Designing a minibinder against 1,4-dihydroxy-2-naphthoyl-CoA hydrolase

Our target was 1,4-dihydroxy-2-naphthoyl-CoA hydrolase, a bacterial thioesterase from Pseudomonadota. The site consisted of an exposed beta strand, a neighboring helix bearing aromatic and aliphatic side chains, and the loops around them.

The target sequence was: MQTNHTFRLQHKIHFSRCDPAGIIFYPQYFILFNDLVESWIDAILPGGYQGLIGERRVGMPTVHIESEFRAISRFGEQVWLELEVARLGNRSITLAWRCVGMDDVVRMSAVQTIVTTSLETHTSIAIPEDLRAALERAAPASG

The starting binder, 64 residues long, was: MIEIILRFHEPALEMIKSEEEMKDGFREVIRILLGNYFDDDDDDFEIVVERIGNYLDLYNRPKN

Predicted starting complex, target first:
Amino acid sequence: MQTNHTFRLQHKIHFSRCDPAGIIFYPQYFILFNDLVESWIDAILPGGYQGLIGERRVGMPTVHIESEFRAISRFGEQVWLELEVARLGNRSITLAWRCVGMDDVVRMSAVQTIVTTSLETHTSIAIPEDLRAALERAAPASG
Amino acid sequence: MIEIILRFHEPALEMIKSEEEMKDGFREVIRILLGNYFDDDDDDFEIVVERIGNYLDLYNRPKN
Repeated sequence: MQTNHTFRLQHKIHFSRCDPAGIIFYPQYFILFNDLVESWIDAILPGGYQGLIGERRVGMPTVHIESEFRAISRFGEQVWLELEVARLGNRSITLAWRCVGMDDVVRMSAVQTIVTTSLETHTSIAIPEDLRAALERAAPASG
Repeated sequence: MIEIILRFHEPALEMIKSEEEMKDGFREVIRILLGNYFDDDDDDFEIVVERIGNYLDLYNRPKN
């Protein structure tokens, strides 16, 4: 787990994620960052992602994504996959994602908005108190 | 239902495929993002692909 407010894991871009020219195909970033979010929740919340979704039936569906593809990444490259909390609402979580090369160049970034949802009623709910506390500890200082 | 904006800057323009390929690519991963508990309507998302300024300006580059 990173210090401050950024959670990150190093990742090697495999050829299976790339087009025939060896350049990562864009949907693979969403898979990678979804896996990163799962790992992050596992690290900050007792019971982890499986406990939250499977046992407590709290979903985190995405309602909006804005993505910036700033440079290509090729198979075999090592990158950092990073995320942080950009904003917390009453029922929403805004996450910022970055894929950063070893050369410190941001290859791709995104802002994802999630709405906490009951998987029993399929309606939005307030962010559960323990999840909110964990997210607040992970969030950067305002400003 | 959800709007997915994909903005490609000049050094990444090579990543852009045909509109249909871009949509088909996202369909393979959409379930992960939606959580699988919304209606099964195939119209649950909208993808907006944007080329950021420099691509359209390569042949008429403005000064910064």

All the structures and effects here came from a prediction model, and real binding may differ.

At the outset, the binder's first strand paired with the target strand from Ile65 to Phe69. A loop then reached toward target Asp19, and a helix crossed target Tyr26 and Phe30. At each step, a script made changes to the best design so far, which we will call the reference.

1. We began with E3D + I5R + R7H + F8A. Binder Glu3, Ile5 and Arg7 had hydrogen-bonded to the target strand's backbone, Arg7 had formed salt bridges to target Glu66 and Glu68, and Phe8 had rested on target Phe69. The combination was predicted to be highly unfavorable for binding. The model could no longer place the binder reliably, perhaps because so much of the pairing strand changed at once.

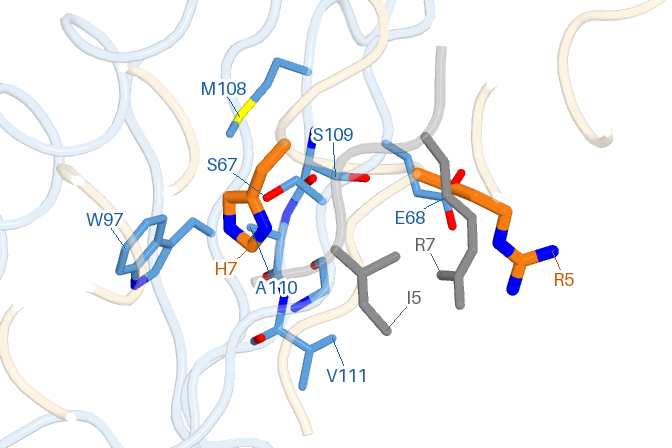
I5R and R7H laid onto the earlier pose near target Glu66, Ser67 and Glu68, with old side chains gray, new ones orange and target residues blue. The close-ups each come from a single predicted structure, whose polar contacts are dashed; the text goes by what most predictions agree on, which may be fewer bonds.

2. Next came I2M + E14G. Binder Ile2 had grazed target Thr62 and Val63, and Glu14 had touched target Ile23. In simulations of the complex, the variant was predicted to bind less favorably than the reference. Met2 settled against those same strand residues, but Gly14 made no lasting contact, and glycine may have loosened the loop.

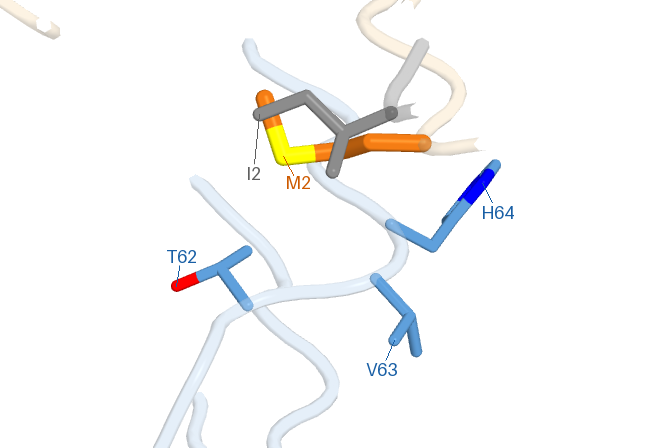
I2M beside target Thr62, Val63 and His64.

3. F8V + K17D replaced the ring on target Phe69 and the lysine that met target Phe25 and paired with Asp19. The pair was likely detrimental to binding, relative to the reference. Val8 hardly reached target Phe69, and Asp17 held no contact. A smaller side chain and an acid facing another acid were both plausible costs.

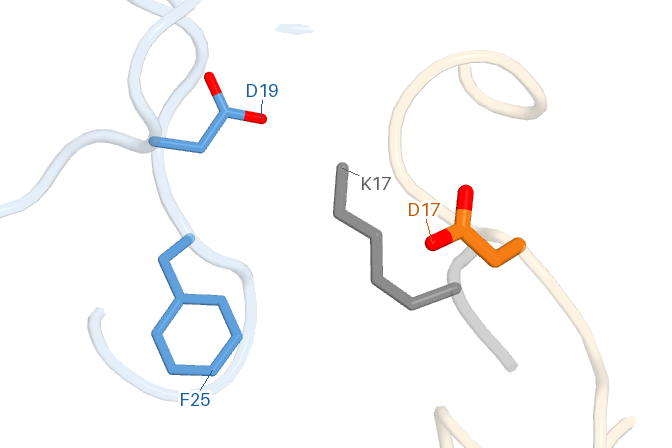
K17D near target Asp19 and Phe25.

4. With I2L + E3K we returned to binder Ile2, lightly touching target Thr62 and Val63, and Glu3, backbone-bonded to target Ile65. The changes were computed to be favorable for binding and entered the reference. Leu2 lay against target Thr62, Val63 and His64, while Lys3 only skimmed the strand. Leucine's fit may have helped, though it was not tested alone.

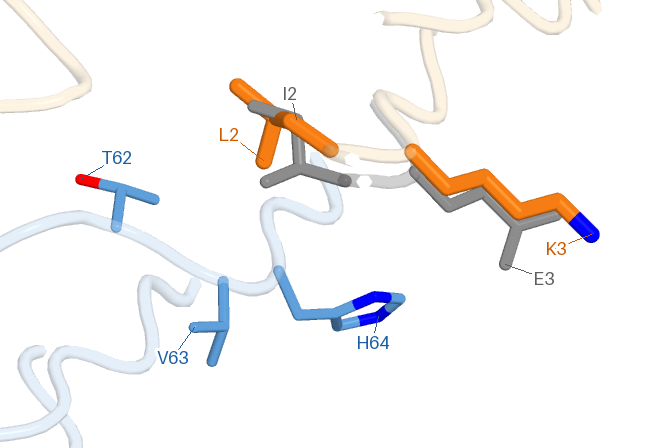
I2L and E3K alongside target Thr62, Val63 and His64.

5. Then came L2R + F8R + E14I + N36I. On the target, Leu2 had touched Thr62 through His64, Phe8 had met Phe69, Glu14 had met Ile23 and Ile72, and Asn36 had brushed Leu119. In simulations, this variant was predicted to bind far less favorably than the reference. No dependable arrangement emerged, possibly because charged arginines replaced hydrophobic contacts.

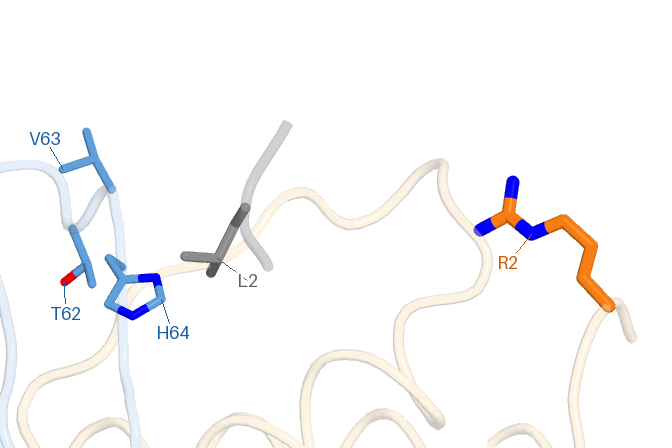
L2R laid onto the earlier pose near target Thr62, Val63 and His64.

6. I32L + N60V altered a binder helix residue touching target Asn34 and a strand residue with no regular target contact. The pair was likely beneficial for binding, and both changes were kept. Leu32 met target Ile31 and made a backbone hydrogen bond with Asn34, while binder Phe8 gained target Tyr26. The interface may have settled better, but either change could have been responsible.

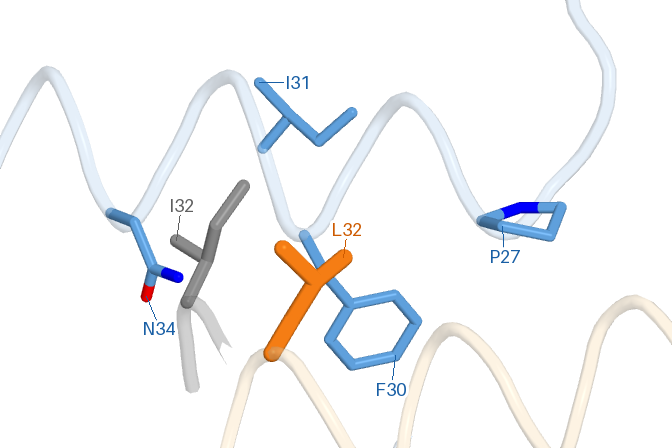
I32L among target Pro27, Phe30, Ile31 and Asn34.

7. Before L2I + K3E + M22P + I52D, binder Leu2 and Lys3 had lain along target Val63 to Ile65, Met22 had covered target Phe25 and Tyr26, and Ile52 had lacked a partner. The set was predicted to be unfavorable for binding. The strand pairing survived, but Pro22 kept only a backbone hydrogen bond to target Tyr26. Proline may have strained the helix, or Asp52 may have unsettled the fold.

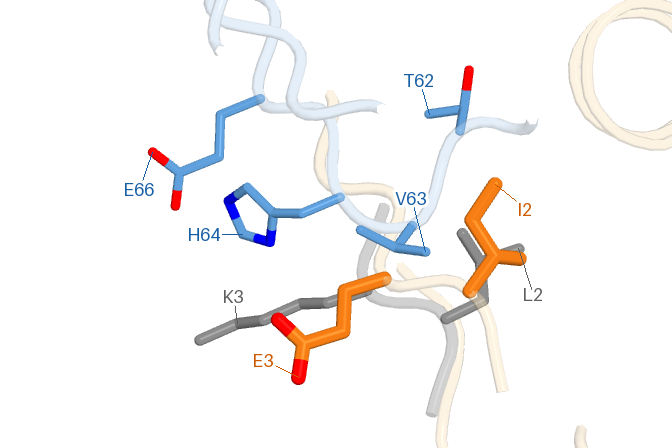
K3E and L2I near target Thr62, Val63, His64 and Glu66.

8. P11I + E14L changed the binder loop, where Pro11 had skimmed target Arg70 to Ile72, and Glu14 had touched target Ile23 and Ile72 and paired with Arg74. From simulations of the complex, the variant was expected to bind less favorably than the reference. Leu14 retained only target Ile72, and binder Lys17 lost its salt bridge. The greasier loop may have sat less well as a whole.

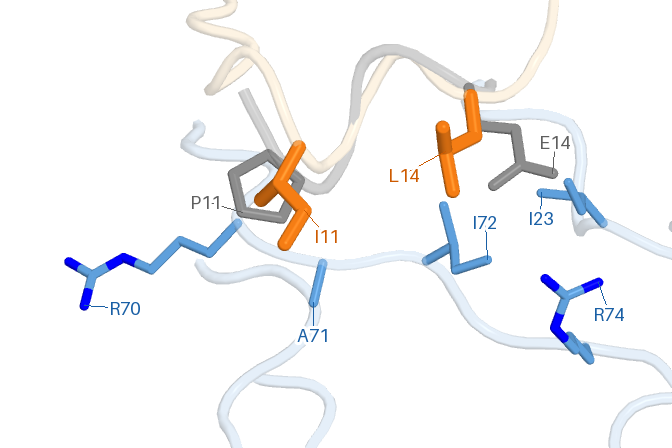
E14L and P11I near target Ile23, Arg70, Ile72 and Arg74.

9. L32I + D40I restored isoleucine where binder Leu32 had met target Ile31 and Asn34, and replaced an aspartate with no stable target contact. This was likely beneficial for binding and became the reference. Ile32 kept those partners and added target Pro27 and Phe30, while Ile40 remained unengaged. Since swaps in both directions at position 32 accompanied gains, the companion changes may have mattered in ways the contacts did not explain.

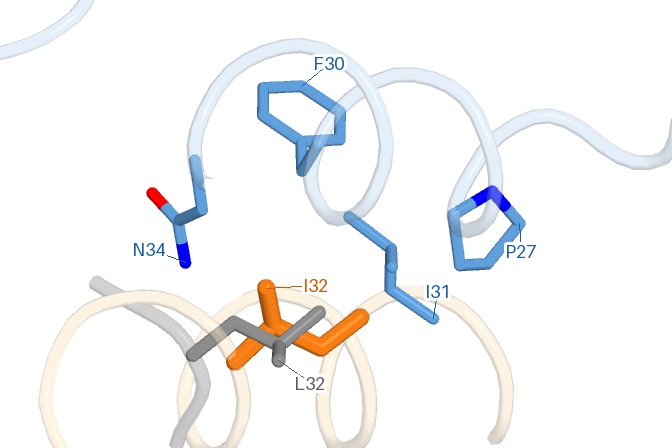
L32I among target Pro27, Phe30, Ile31 and Asn34.

10. H9G + I32R replaced that same isoleucine, along with a histidine that had hydrogen-bonded to target Glu68 and leaned on Phe69 and Arg70. The pair was predicted to be strongly unfavorable for binding. Gly9 kept only its backbone bond to target Phe69, and Arg32 found no steady partner. Both lost side-chain contact, and a charge probably suited the hydrophobic patch poorly.

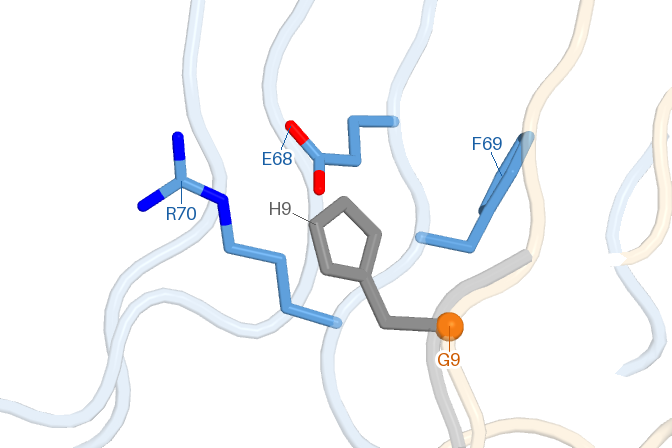
H9G beside target Glu68, Phe69 and Arg70.

11. The next step was R7M + F8N + K17R + E28Q. On the target, Arg7 had paired with Ser67 and Phe69, Phe8 had touched Tyr26 and Phe69, Lys17 had met Asp19 and Phe25, and Glu28 had met Pro27. In simulations, the variant was computed to bind much less favorably than the reference. Arg17 and Gln28 preserved their contacts, but Asn8 disengaged and the strand pairing frayed. Losing the aromatic ring was a plausible cause.

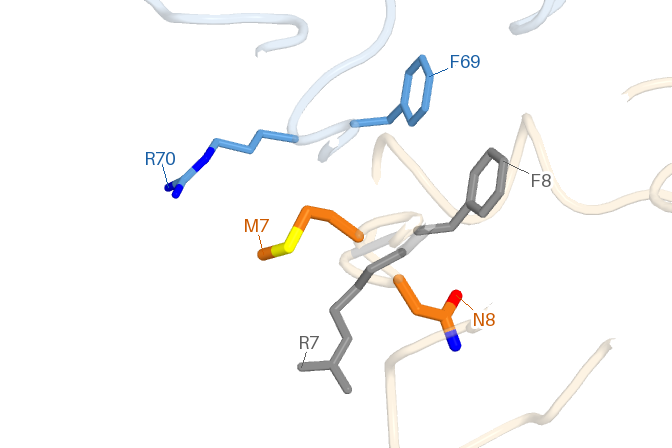
R7M and F8N near target Phe69 and Arg70, with the old binder laid onto the new pose.

12. L2G + M15S shrank binder Leu2, on target Val63, and Met15, on target Ile23, Tyr26 and Phe69. The pair was likely neutral for binding, and the reference stayed. Gly2 scarcely reached its partner, while Ser15 kept target Ile23 and hydrogen-bonded to Asp19. That bond may have offset the lost packing and the loss of binder Lys17's salt bridge.

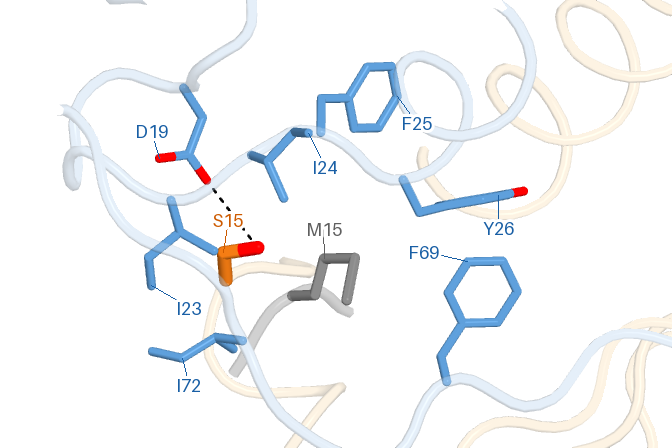
M15S near target Asp19, Ile23, Tyr26 and Phe69.

13. K17Y + Y37I replaced the lysine at target Asp19 and Phe25, and a tyrosine that had nestled against target Gly59, Met60, Pro61 and Leu119, hydrogen-bonding to Met60's backbone. The changes were computed to be unfavorable for binding. Tyr17 kept both partners, with a hydrogen bond replacing the salt bridge, but Ile37 lost contact. Isoleucine probably lacked the ring's reach.

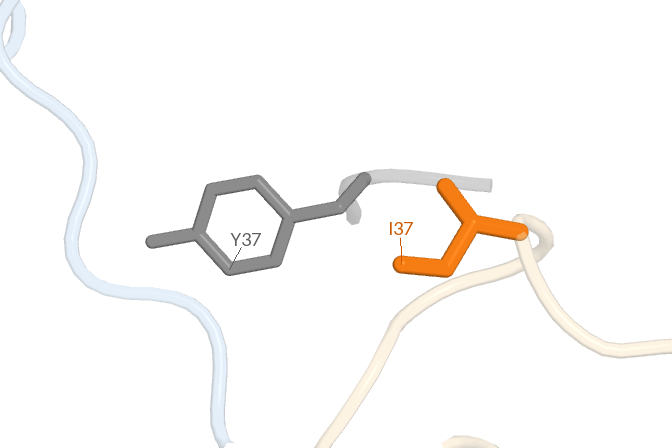
Y37I with the old binder laid onto the new pose and no target residue near enough to draw.

14. Then we had I5K + P11E + A12V + F26L. On the target, Ile5 had paired with the strand and touched Glu66, Pro11 had grazed Arg70 to Ile72, and Ala12 had met Phe69 to Ala71. Binder Phe26 had a backbone hydrogen bond with target Tyr26. In simulations, the variant was predicted to bind more favorably and became the reference. The backbone bonds persisted, Glu11 stayed peripheral, and Val12 added target Ile72. Valine may have filled that space better, though its effect was not isolated.

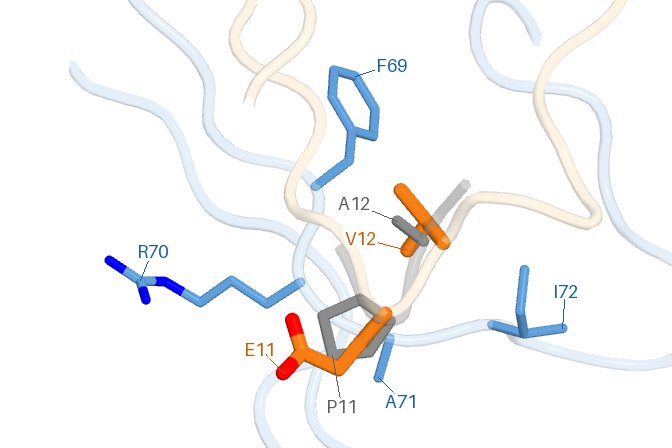
A12V and P11E beside target Phe69, Arg70, Ala71 and Ile72.

15. E10D + M22L altered binder Glu10, which had no persistent contact, and Met22, which had lain on target Phe25 and Tyr26. The pair was likely neutral for binding and was not kept. Leu22 retained only the backbone bond to target Tyr26, while binder Glu21 picked up target Phe25, perhaps compensating.

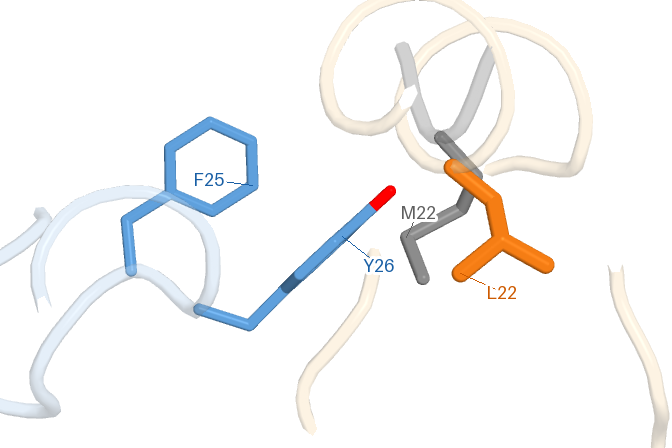
M22L near target Phe25 and Tyr26.

16. Before M1Y + E14K + E28F + Y37W, binder Met1 had brushed target Val63, Glu14 had met target Ile23 and Arg74, Glu28 had touched target Pro27, and Tyr37 had sat by target Met60. The set was predicted to be unfavorable for binding. Phe28 added target Ile31 and Trp37 added target Ile53, but the tyrosine's hydrogen bond vanished and Lys14 disengaged. That missing bond, or lysine's charge near target Arg74, may have outweighed the extra packing.

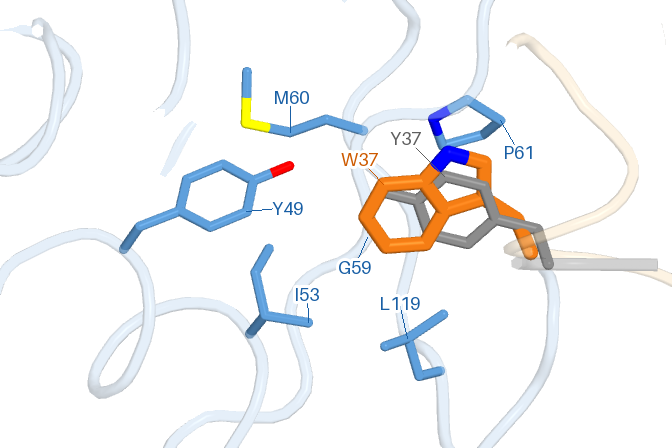
Y37W among target Ile53, Gly59, Met60, Pro61 and Leu119.

17. Next was L2F + F8L + H9L + L26I. On the target, Leu2 had touched Thr62 and Val63, Phe8 had met Tyr26 and Phe69, His9 had engaged Glu68 to Arg70, and binder Leu26 had bonded to Tyr26. From simulations of the complex, the variant was expected to bind less favorably than the reference. Leu8 and Ile26 kept their partners, but Phe2 lost target Thr62 and Leu9 could not hydrogen-bond to target Glu68. Leucine may have been a poor substitute for either ring.

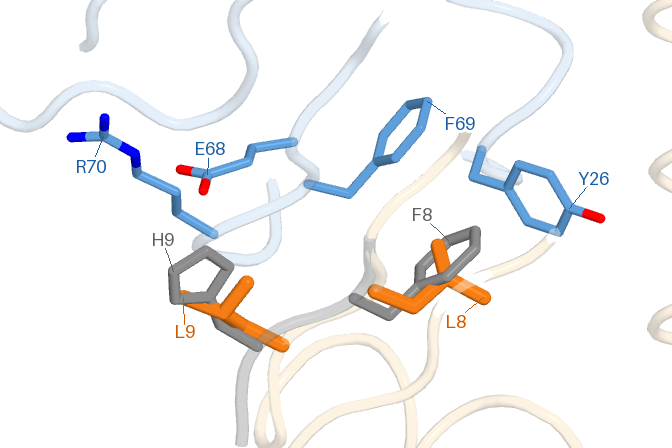
H9L and F8L near target Tyr26, Glu68, Phe69 and Arg70.

18. E11L + L26A changed binder Glu11, which had skimmed target Arg70 and Ile72, and Leu26, with its backbone bond to target Tyr26. The pair was likely neutral for binding, leaving the reference in place. Leu11 stayed marginal and Ala26 kept the bond, suggesting that neither side chain contributed much.

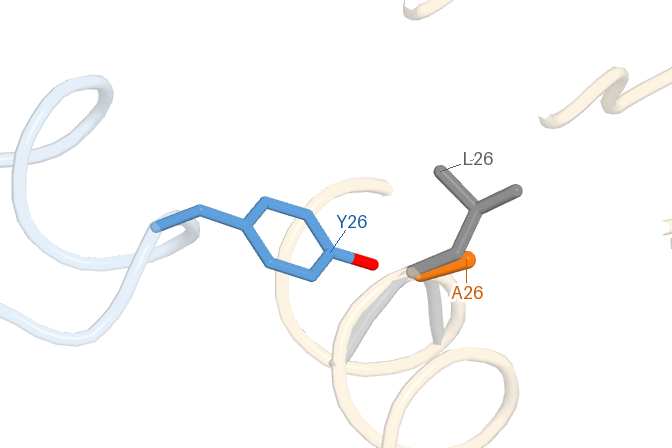
L26A beside target Tyr26.

The best design was therefore the one from step 14, carrying I2L + E3K + I5K + P11E + A12V + F26L + D40I + N60V. It was predicted to bind far better than the start, with a confidently modelled interface.

Its sequence was: MLKIKLRFHEEVLEMIKSEEEMKDGLREVIRILLGNYFDIDDDDFEIVVERIGNYLDLYVRPKN

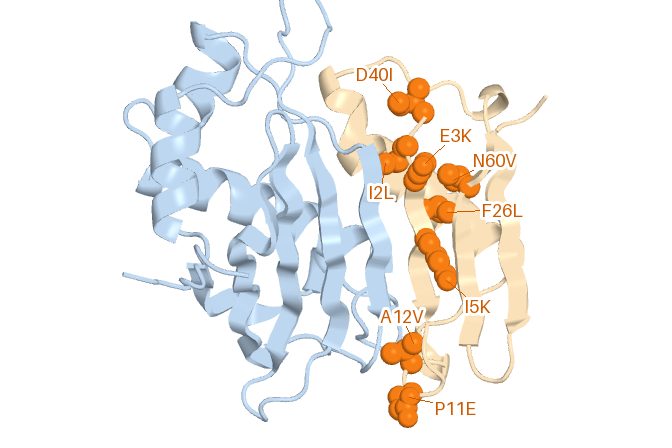
The whole final complex, with the target pale blue, the binder pale orange and side chains that differ from the start as orange spheres.

So what did this target want? The predictions favored a binder strand whose backbone, at positions 3, 5, 7 and 9, paired with target Val63 through Phe69. They favored an aromatic Phe8 against target Tyr26 and Phe69, a hydrogen-bonding His9 at target Glu68, and a compact hydrophobic residue at 12. On the binder helix, they favored isoleucine or leucine at 32, near target Ile31, and a tyrosine at 37, offering both a ring and a hydrogen bond around target Met60. Binder Glu14 and Lys17 complemented target Arg74 and Asp19, although each salt bridge disappeared in a neutral variant. Positions 2, 11, 15 and 26 appeared more forgiving.

Because changes always came in groups, these preferences remained inferences. With that caution, the predictions argued against small or polar residues at binder position 8, glycine at 9, an acid at 17, proline at 22, arginine at 32, and giving up the tyrosine at 37.